Mutating a minibinder against a Pseudomonas CheY-like domain

The starting design is a 65-residue minibinder that lays a loop along a strand of its target, with a helix making contact on either side. The target is a CheY chemotaxis protein, or CheY-like receiver domain, from Pseudomonas. Every structure and binding effect described here is computed, and none has been measured.

Target sequence: MSPNRPRVLVLCSHPGRLLNYSVLLNRLNFFHLSLCQNLEEVRKVLLKKNPYALFIYDDFIPGVVELATLRRLSENHSIGQFLLTGSFNEQDKARLFQWACGSRVPLLQVLDKPFTLKQLREVTSRIPGDEAIPEEPHSASHQDKRMPMTPVSA

Starting binder sequence: MSRAARSRLDLRALRRIVVRELRKGRDPAGIERAKAAHREYQRKNGPLIHISPDTFVSIVLEEMR

Folding the sequences together gives this model.
């Protein structure tokens, strides 16, 4: 049986698309999810101090305010890595990675929409797994091992 | 019970609770009752998938159109 995967936070302003993220993530064995429609909900969730291995920022548009928001979120030690989705050409993606490197924002990947479950699986396979499987939610440690492997079932 | 099965059950139960309250009225008071019932469910049951009452009630309202 595949090990339990870590906690994921999703920021997506579109209600139907937000639930679709939960379907996709469940298919990838991510079951500990916080689904947020706006930054206020994100802030409330993060105040609980539960660690999230992944923050998915849907429909990211790289502007001054949005980049500042990413920096502020990354200063919260409760978030391990970021995945940005939206409409990006290759130059935008390169600029985002360059910016993230200089700003010390842990940017895992940028996915252009539409993206497939296979693409999302490939990206999330790089997230360190948490093989502890508590019955109670919110027990995951922030200090996960760094190996981003997806356990494979036969 | 598998984690996937638990997640599906939580969403099904939550949907039923929200629909029940919205059938009583979809005016602002009815919407607040549905949100309150949603919050109570999450508080009592601690589901693996956490979604705000604002977001989920909005989705259900759209589906009941």
């Amino acid at each position: 049986m595949s090990p339990n995967r870590p906690r994921v936070l999703v920021l997506c302003s579109h209600p139907g698309r937000l639930l679709n993220y939960s379907v996709l993530l469940n298919r990838l064995n991510f079951f500990h999810l916080s689904l947020c429609q706006n930054l206020e909900e994100v802030r409330k969730v993060l105040l609980k101090k539960n660690p999230y291995a992944l923050f998915i920022y849907d429909d990211f548009i790289p502007g001054v305010v949005e980049l500042a928001t990413l920096r502020r979120l990354s200063e919260n030690h409760s978030i391990g890595q970021f995945l940005l989705t939206g409409s990006f050409n290759e130059q935008d993606k390169a600029r985002l990675f360059q910016w993230a490197c200089g700003s010390r924002v842990p940017l895992l990947q940028v996915l252009d929409k539409p993206f497939t479950l296979k693409q999302l699986r490939e990206v999330t396979s790089r997230i360190p797994g948490d093989e502890a499987i508590p019955e109670e939610p919110h027990s995951a440690s922030h200090q996960d091992k760094r190996m981003p492997m997806t356990p494979v079932s036969a | 019970m598998s984690r996937a099965a638990r997640s599906r059950l939580d969403l099904r139960a939550l949907r039923r609770i929200v629909v029940r309250e919205l059938r009583k009225g979809r005016d602002p008071a009815g919407i607040e009752r549905a949100k309150a019932a949603h919050r109570e469910y999450q508080r009592k049951n601690g589901p693996l998938i956490h979604i705000s009452p604002d977001t989920f009630v909005s989705i259900v309202l759209e589906e009941m159109r």

The binder's loop, L48 to S52, forms backbone hydrogen bonds with target L33 and L35, and its side chains reach target F31, L33, L35 and E41. In the binder's first helix, R3 and A4 rest against target F31. In its third, T55 hydrogen-bonds to target Q37, and I59 lies on target P15 and L19. Each variant is built on and compared with the best design so far, called the template. Mutations are always in the binder.

What happens when I49D puts an acid in the loop? The predicted effect is strongly negative. I49 lies against target L33 and L35, and with aspartate the binder has no reliable placement. A short, charged side chain probably pays heavily for giving up water beside those leucines.

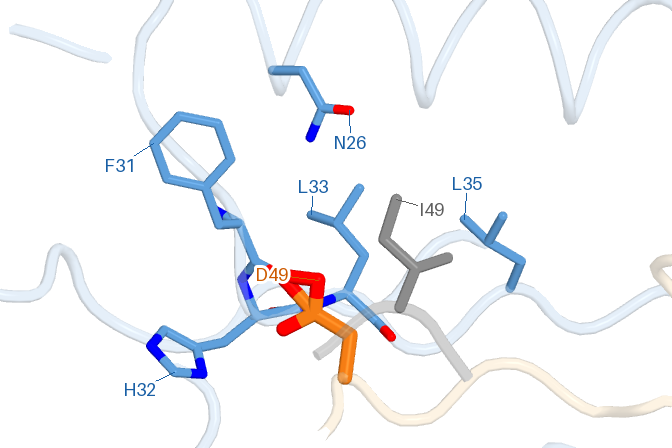
I49D near target F31, L33 and L35, with the old side chain in gray, the new one in orange and target residues in blue. The close-ups each come from a single predicted structure, whose polar contacts are dashed; the discussion ignores those that don't recur across predictions.

How does the binder take A4V together with I49P? The pair is predicted to be very harmful. The template's contacts, A4 with target F31 and I49 with the target leucines, give way to an uncertain model. Proline lacks a backbone NH and restricts the chain's shape, which could upset the strand pairing, but valine's share is unknown.

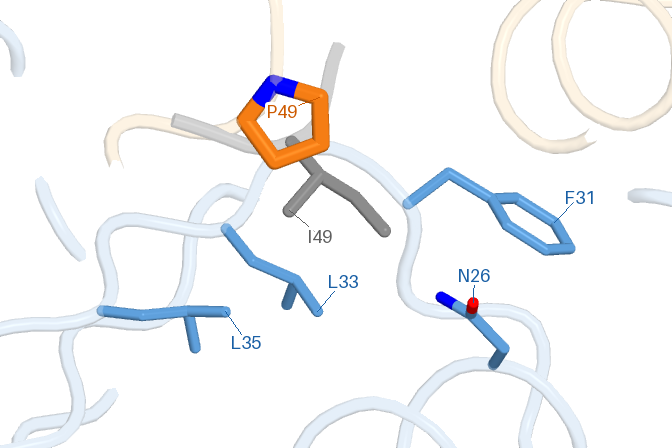
I49P with target N26, F31, L33 and L35.

Can I51L swap one hydrophobic isomer for another? It is expected to reduce affinity sharply. I51 presses on target L35, while the leucine variant finds no dependable binding position. The contacts don't explain so large an effect, though isoleucine branches closer to the backbone and may better support an extended chain.

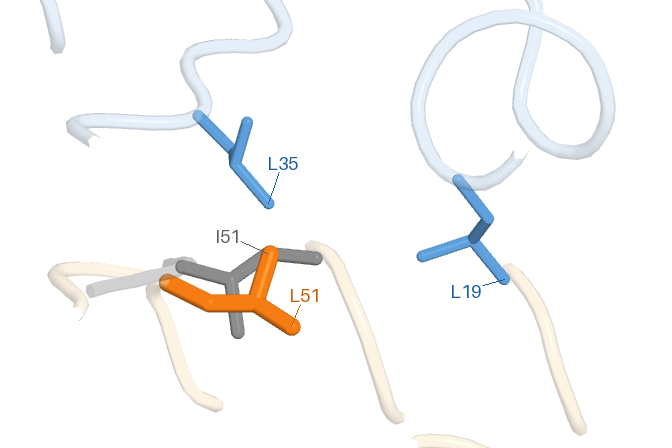
I51L beside target L19 and L35.

What about L48E with I51A, both in the loop? The predicted effect is negative. In the template, L48 covers target F31 and I51 covers target L35, and the variant cannot be placed with any certainty. Adding a charge and trimming a side chain both remove hydrophobic surface, so either could be responsible.

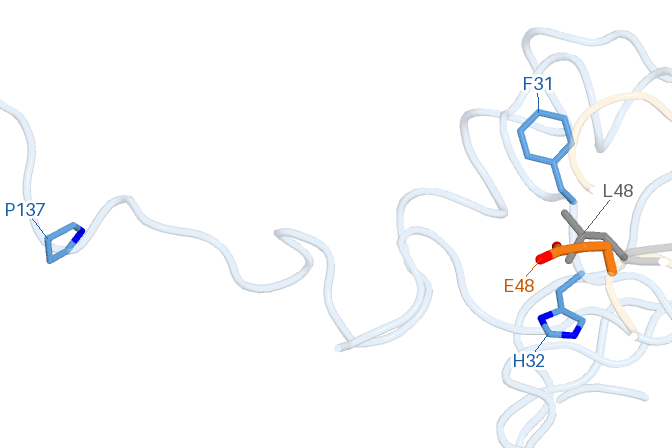
L48E near target F31, H32 and P137.

Does it help to combine H50N in the loop with I59W in the third helix? This variant is expected to reduce affinity greatly. H50 makes backbone hydrogen bonds to target L33 and L35, and I59 sits on target P15 and L19, but no clear arrangement survives the change. Asparagine may suit a strand poorly, or tryptophan may be too bulky for its site.

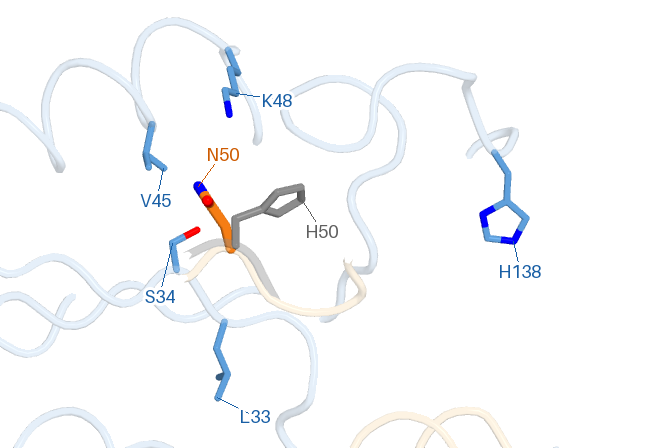
H50N with target L33, S34, V45 and K48.

What does R3M do near the start of the first helix? It is predicted to be helpful, and it enters the template. Arginine touches target N4 and F31, whereas methionine keeps only F31. Since the gain comes without a new partner, a flexible, uncharged side chain may simply be a better neighbor for that aromatic ring.

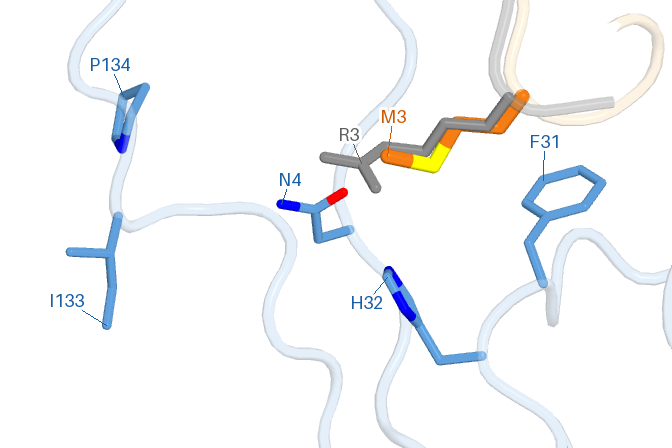
R3M among target N4, F31, H32, I133 and P134.

How does F56H fare in the third helix? Its predicted effect is strongly negative. F56 only grazes target L19, yet histidine leaves the binder without a trustworthy position. So light a contact hardly accounts for this. The phenylalanine may help hold the binder's own fold together, a job that a smaller, polar ring could do less well.

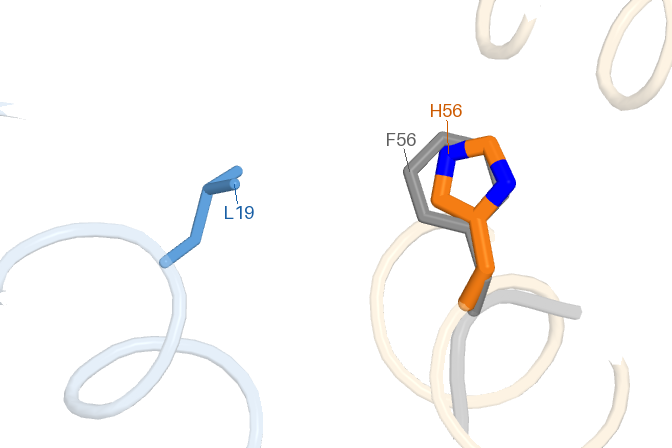
F56H next to target L19.

And if H50Y is paired with S58N? Together they are expected to enhance affinity, and both are carried forward. Y50 keeps the backbone hydrogen bonds to target L33 and L35 and also reaches target V45, although binder T55 loses its hydrogen bond to target Q37. Neither serine nor asparagine at 58 makes a lasting target contact. The larger ring at 50 is thus the likelier source of the gain, but it is not tested alone.

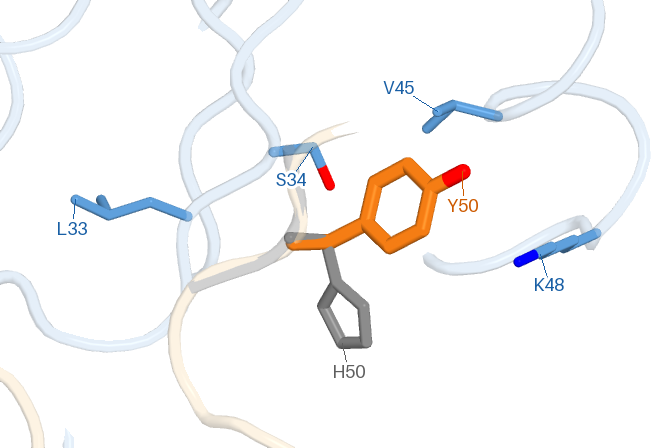
H50Y with target L33, S34, V45 and K48.

Where do Y50K and T55V lead? They are predicted to be very harmful. In the template, Y50 pairs with the target strand and touches V45, while T55 leans on target Q37 and hydrogen-bonds to target E41. The variant binds in a different place in the model, with the K50 backbone bonded to target N89 and Q91, and V55 against target P62 and D92. Losing the ring, the threonine hydroxyl or both may make the original site less attractive.

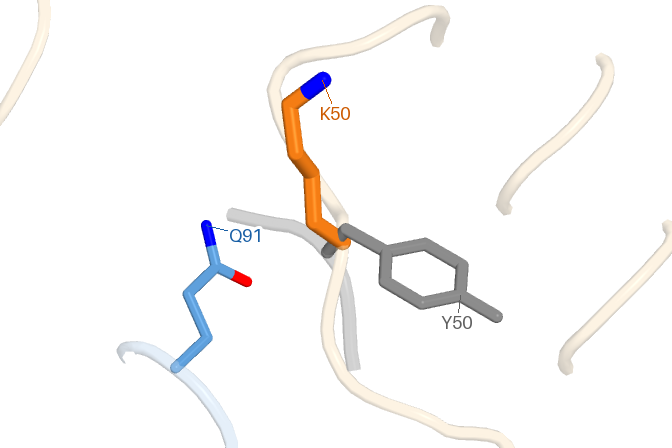
Y50K near target Q91, with the old binder laid onto the new pose.

Does it matter if I59V removes a single carbon? The mutation is expected to reduce affinity. Valine touches the same target residues as isoleucine, P15 and L19. Presumably the shorter side chain fills the space against them less completely, so the same partners need not mean the same fit.

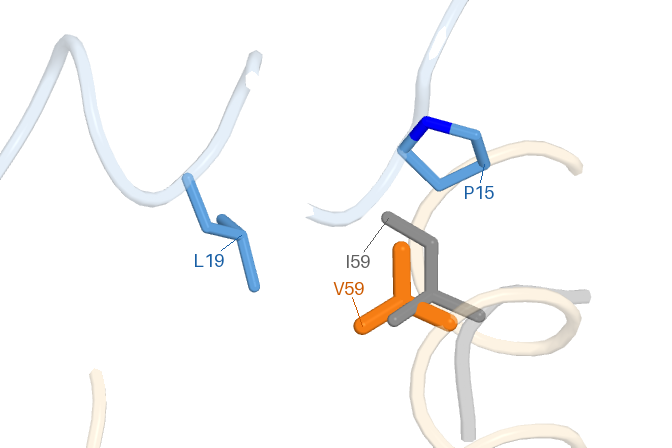
I59V against target P15 and L19.

What comes of placing a ring in the loop with L48Y? The predicted effect is negative. Tyrosine retains leucine's contact with target F31 and its backbone hydrogen bond to target L33, and it adds target H32. The contacts offer no reason for the decline, though a rigid, flat ring may settle here less comfortably than leucine does.

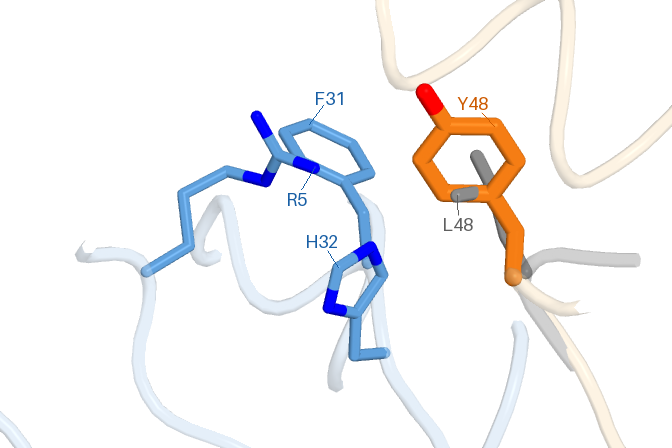
L48Y with target R5, F31 and H32.

How does the same side chain do one position along, as I49Y? It is predicted to be severely harmful. The isoleucine's fit against target L33 and L35 is replaced by a model with no settled binding mode. Tyrosine offers plenty of nonpolar surface, so taken with the aspartate result, this suggests that the site cares about size and shape as well as polarity.

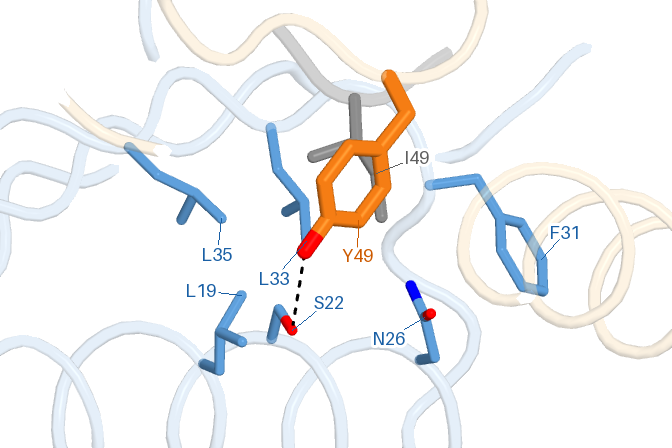
I49Y among target L19, S22, N26, F31, L33 and L35.

What if A4Y puts tyrosine in the first helix? The predicted effect is strongly positive, and this variant becomes the template. Alanine touches only target F31, while tyrosine extends to N26 and R27 on a target helix as well. Binder R8 also joins in, hydrogen-bonding to target S22 and N26 and lying against target V23. The ring seems to fill unused space and seat the first helix so that the arginine can engage.

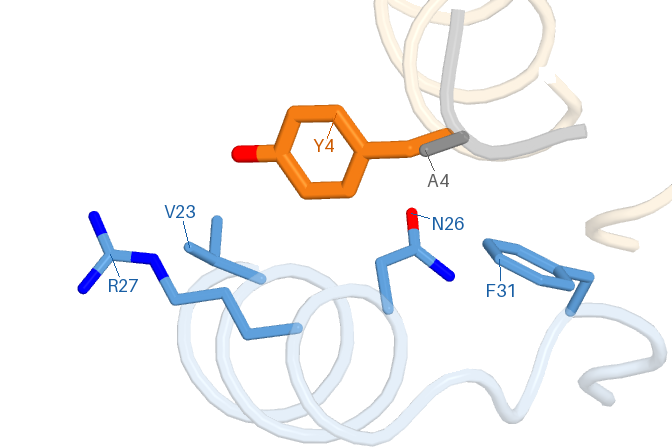
A4Y with target V23, N26, R27 and F31.

How do the larger side chains of S7I and Y50W work together? They are expected to reduce affinity. S7 only brushes target N26 and F31, whereas I7 rests firmly on F31. W50 keeps tyrosine's contacts and adds target S34. Elsewhere, binder L48 gains target H32 and binder T55 regains its hydrogen bond to target Q37, but binder Y4 comes off F31. Isoleucine may be displacing Y4, although the cost cannot be assigned to either mutation.

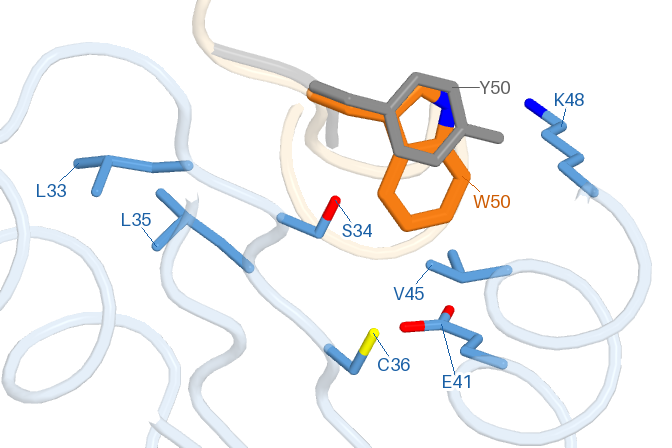
Y50W with target L33, S34, L35, E41, V45 and K48.

What happens with phenylalanine at two sites, Y4F and L48F? The combination is predicted to be very harmful. The binder shifts, and F4 sits on target L19, away from the N26, R27 and F31 that tyrosine touches. Binder M3 leaves target F31, and binder R8 loses target S22 and V23. New contacts from binder R6 to target V23, R8 to target N26 and F48 to target H32 do not compensate. The tyrosine hydroxyl may help position the helix, but a ring at 48 is already unfavorable in L48Y, which blurs that inference.

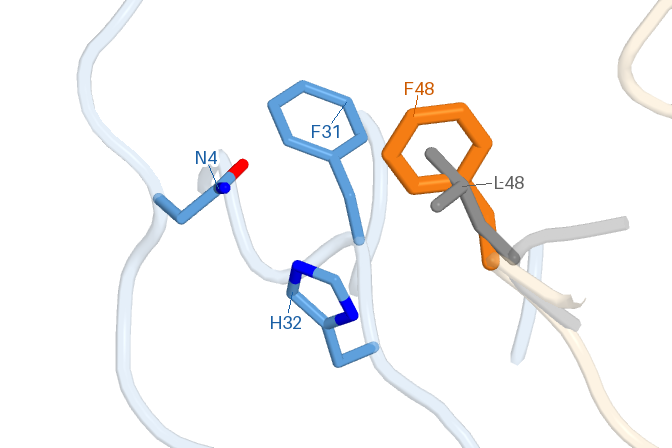
L48F near target N4, F31 and H32.

How do Y4L and L48H compare with the template at those same sites? Their predicted effect is strongly negative. L4 keeps target N26 and F31 but no longer reaches R27. H48 preserves the backbone hydrogen bond to target L33 while trading F31 for H32. Both mutations plausibly weaken the packing in the region of target F31, in unknown proportions.

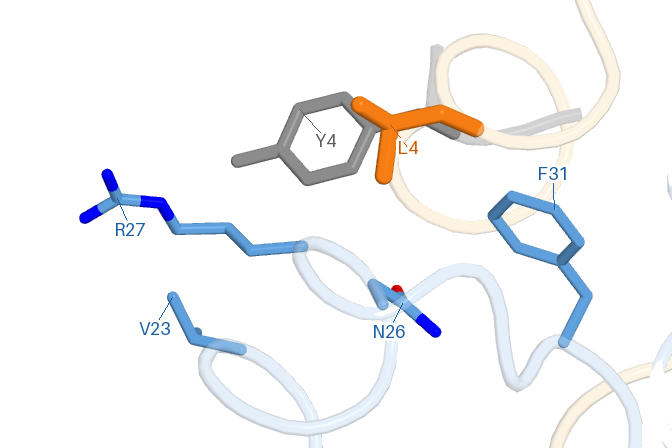
Y4L with target V23, N26, R27 and F31.

What does a small, neutral side chain do in I49S? It is expected to reduce affinity drastically. Where isoleucine covers target L33 and L35, serine yields no convincing complex, even with Y4 in the template. Serine is neither charged nor bulky, so the missing hydrophobic cover is the likely cause.

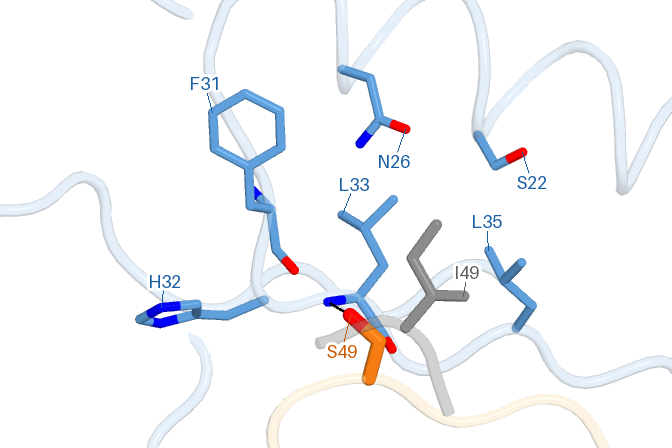
I49S among target S22, N26, F31, H32, L33 and L35.

The best design overall is the template carrying R3M, A4Y, H50Y and S58N. It is predicted to bind far better than the starting design, and its interface is modelled with confidence.

Final binder sequence: MSMYARSRLDLRALRRIVVRELRKGRDPAGIERAKAAHREYQRKNGPLIYISPDTFVNIVLEEMR

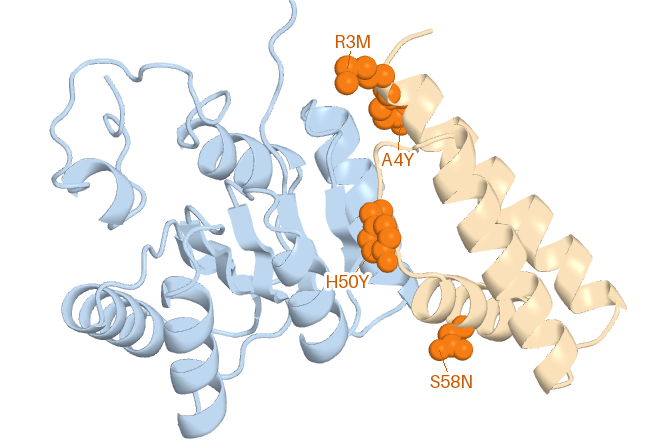
The final complex, with the target in pale blue, the binder in pale orange and the side chains that differ from the start as orange spheres.

For this target, the predictions favor a binder loop whose backbone pairs with target L33 and L35, with isoleucine at binder positions 49 and 51 covering those leucines. Leucine is preferred at 48, against target F31, and tyrosine at 50, reaching target V45. Beside them, the hydroxyl-bearing binder residues S52 and T55 hydrogen-bond to target E41.

On the flanks, the predictions favor uncharged methionine at binder position 3 against target F31, and tyrosine at 4 spanning target N26, R27 and F31, with binder R8 bonding to target S22 and N26. The third helix does best with isoleucine at 59, on target P15 and L19, and phenylalanine at 56 despite its light contact.

They argue against charged, small polar or aromatic side chains at binder position 49, rings at 48, histidine at 56 and even the mild swaps I51L and I59V. Extra contacts alone are a poor guide here, and the favored side chains appear to be those that fit the target's hydrophobic patches without unseating their neighbors.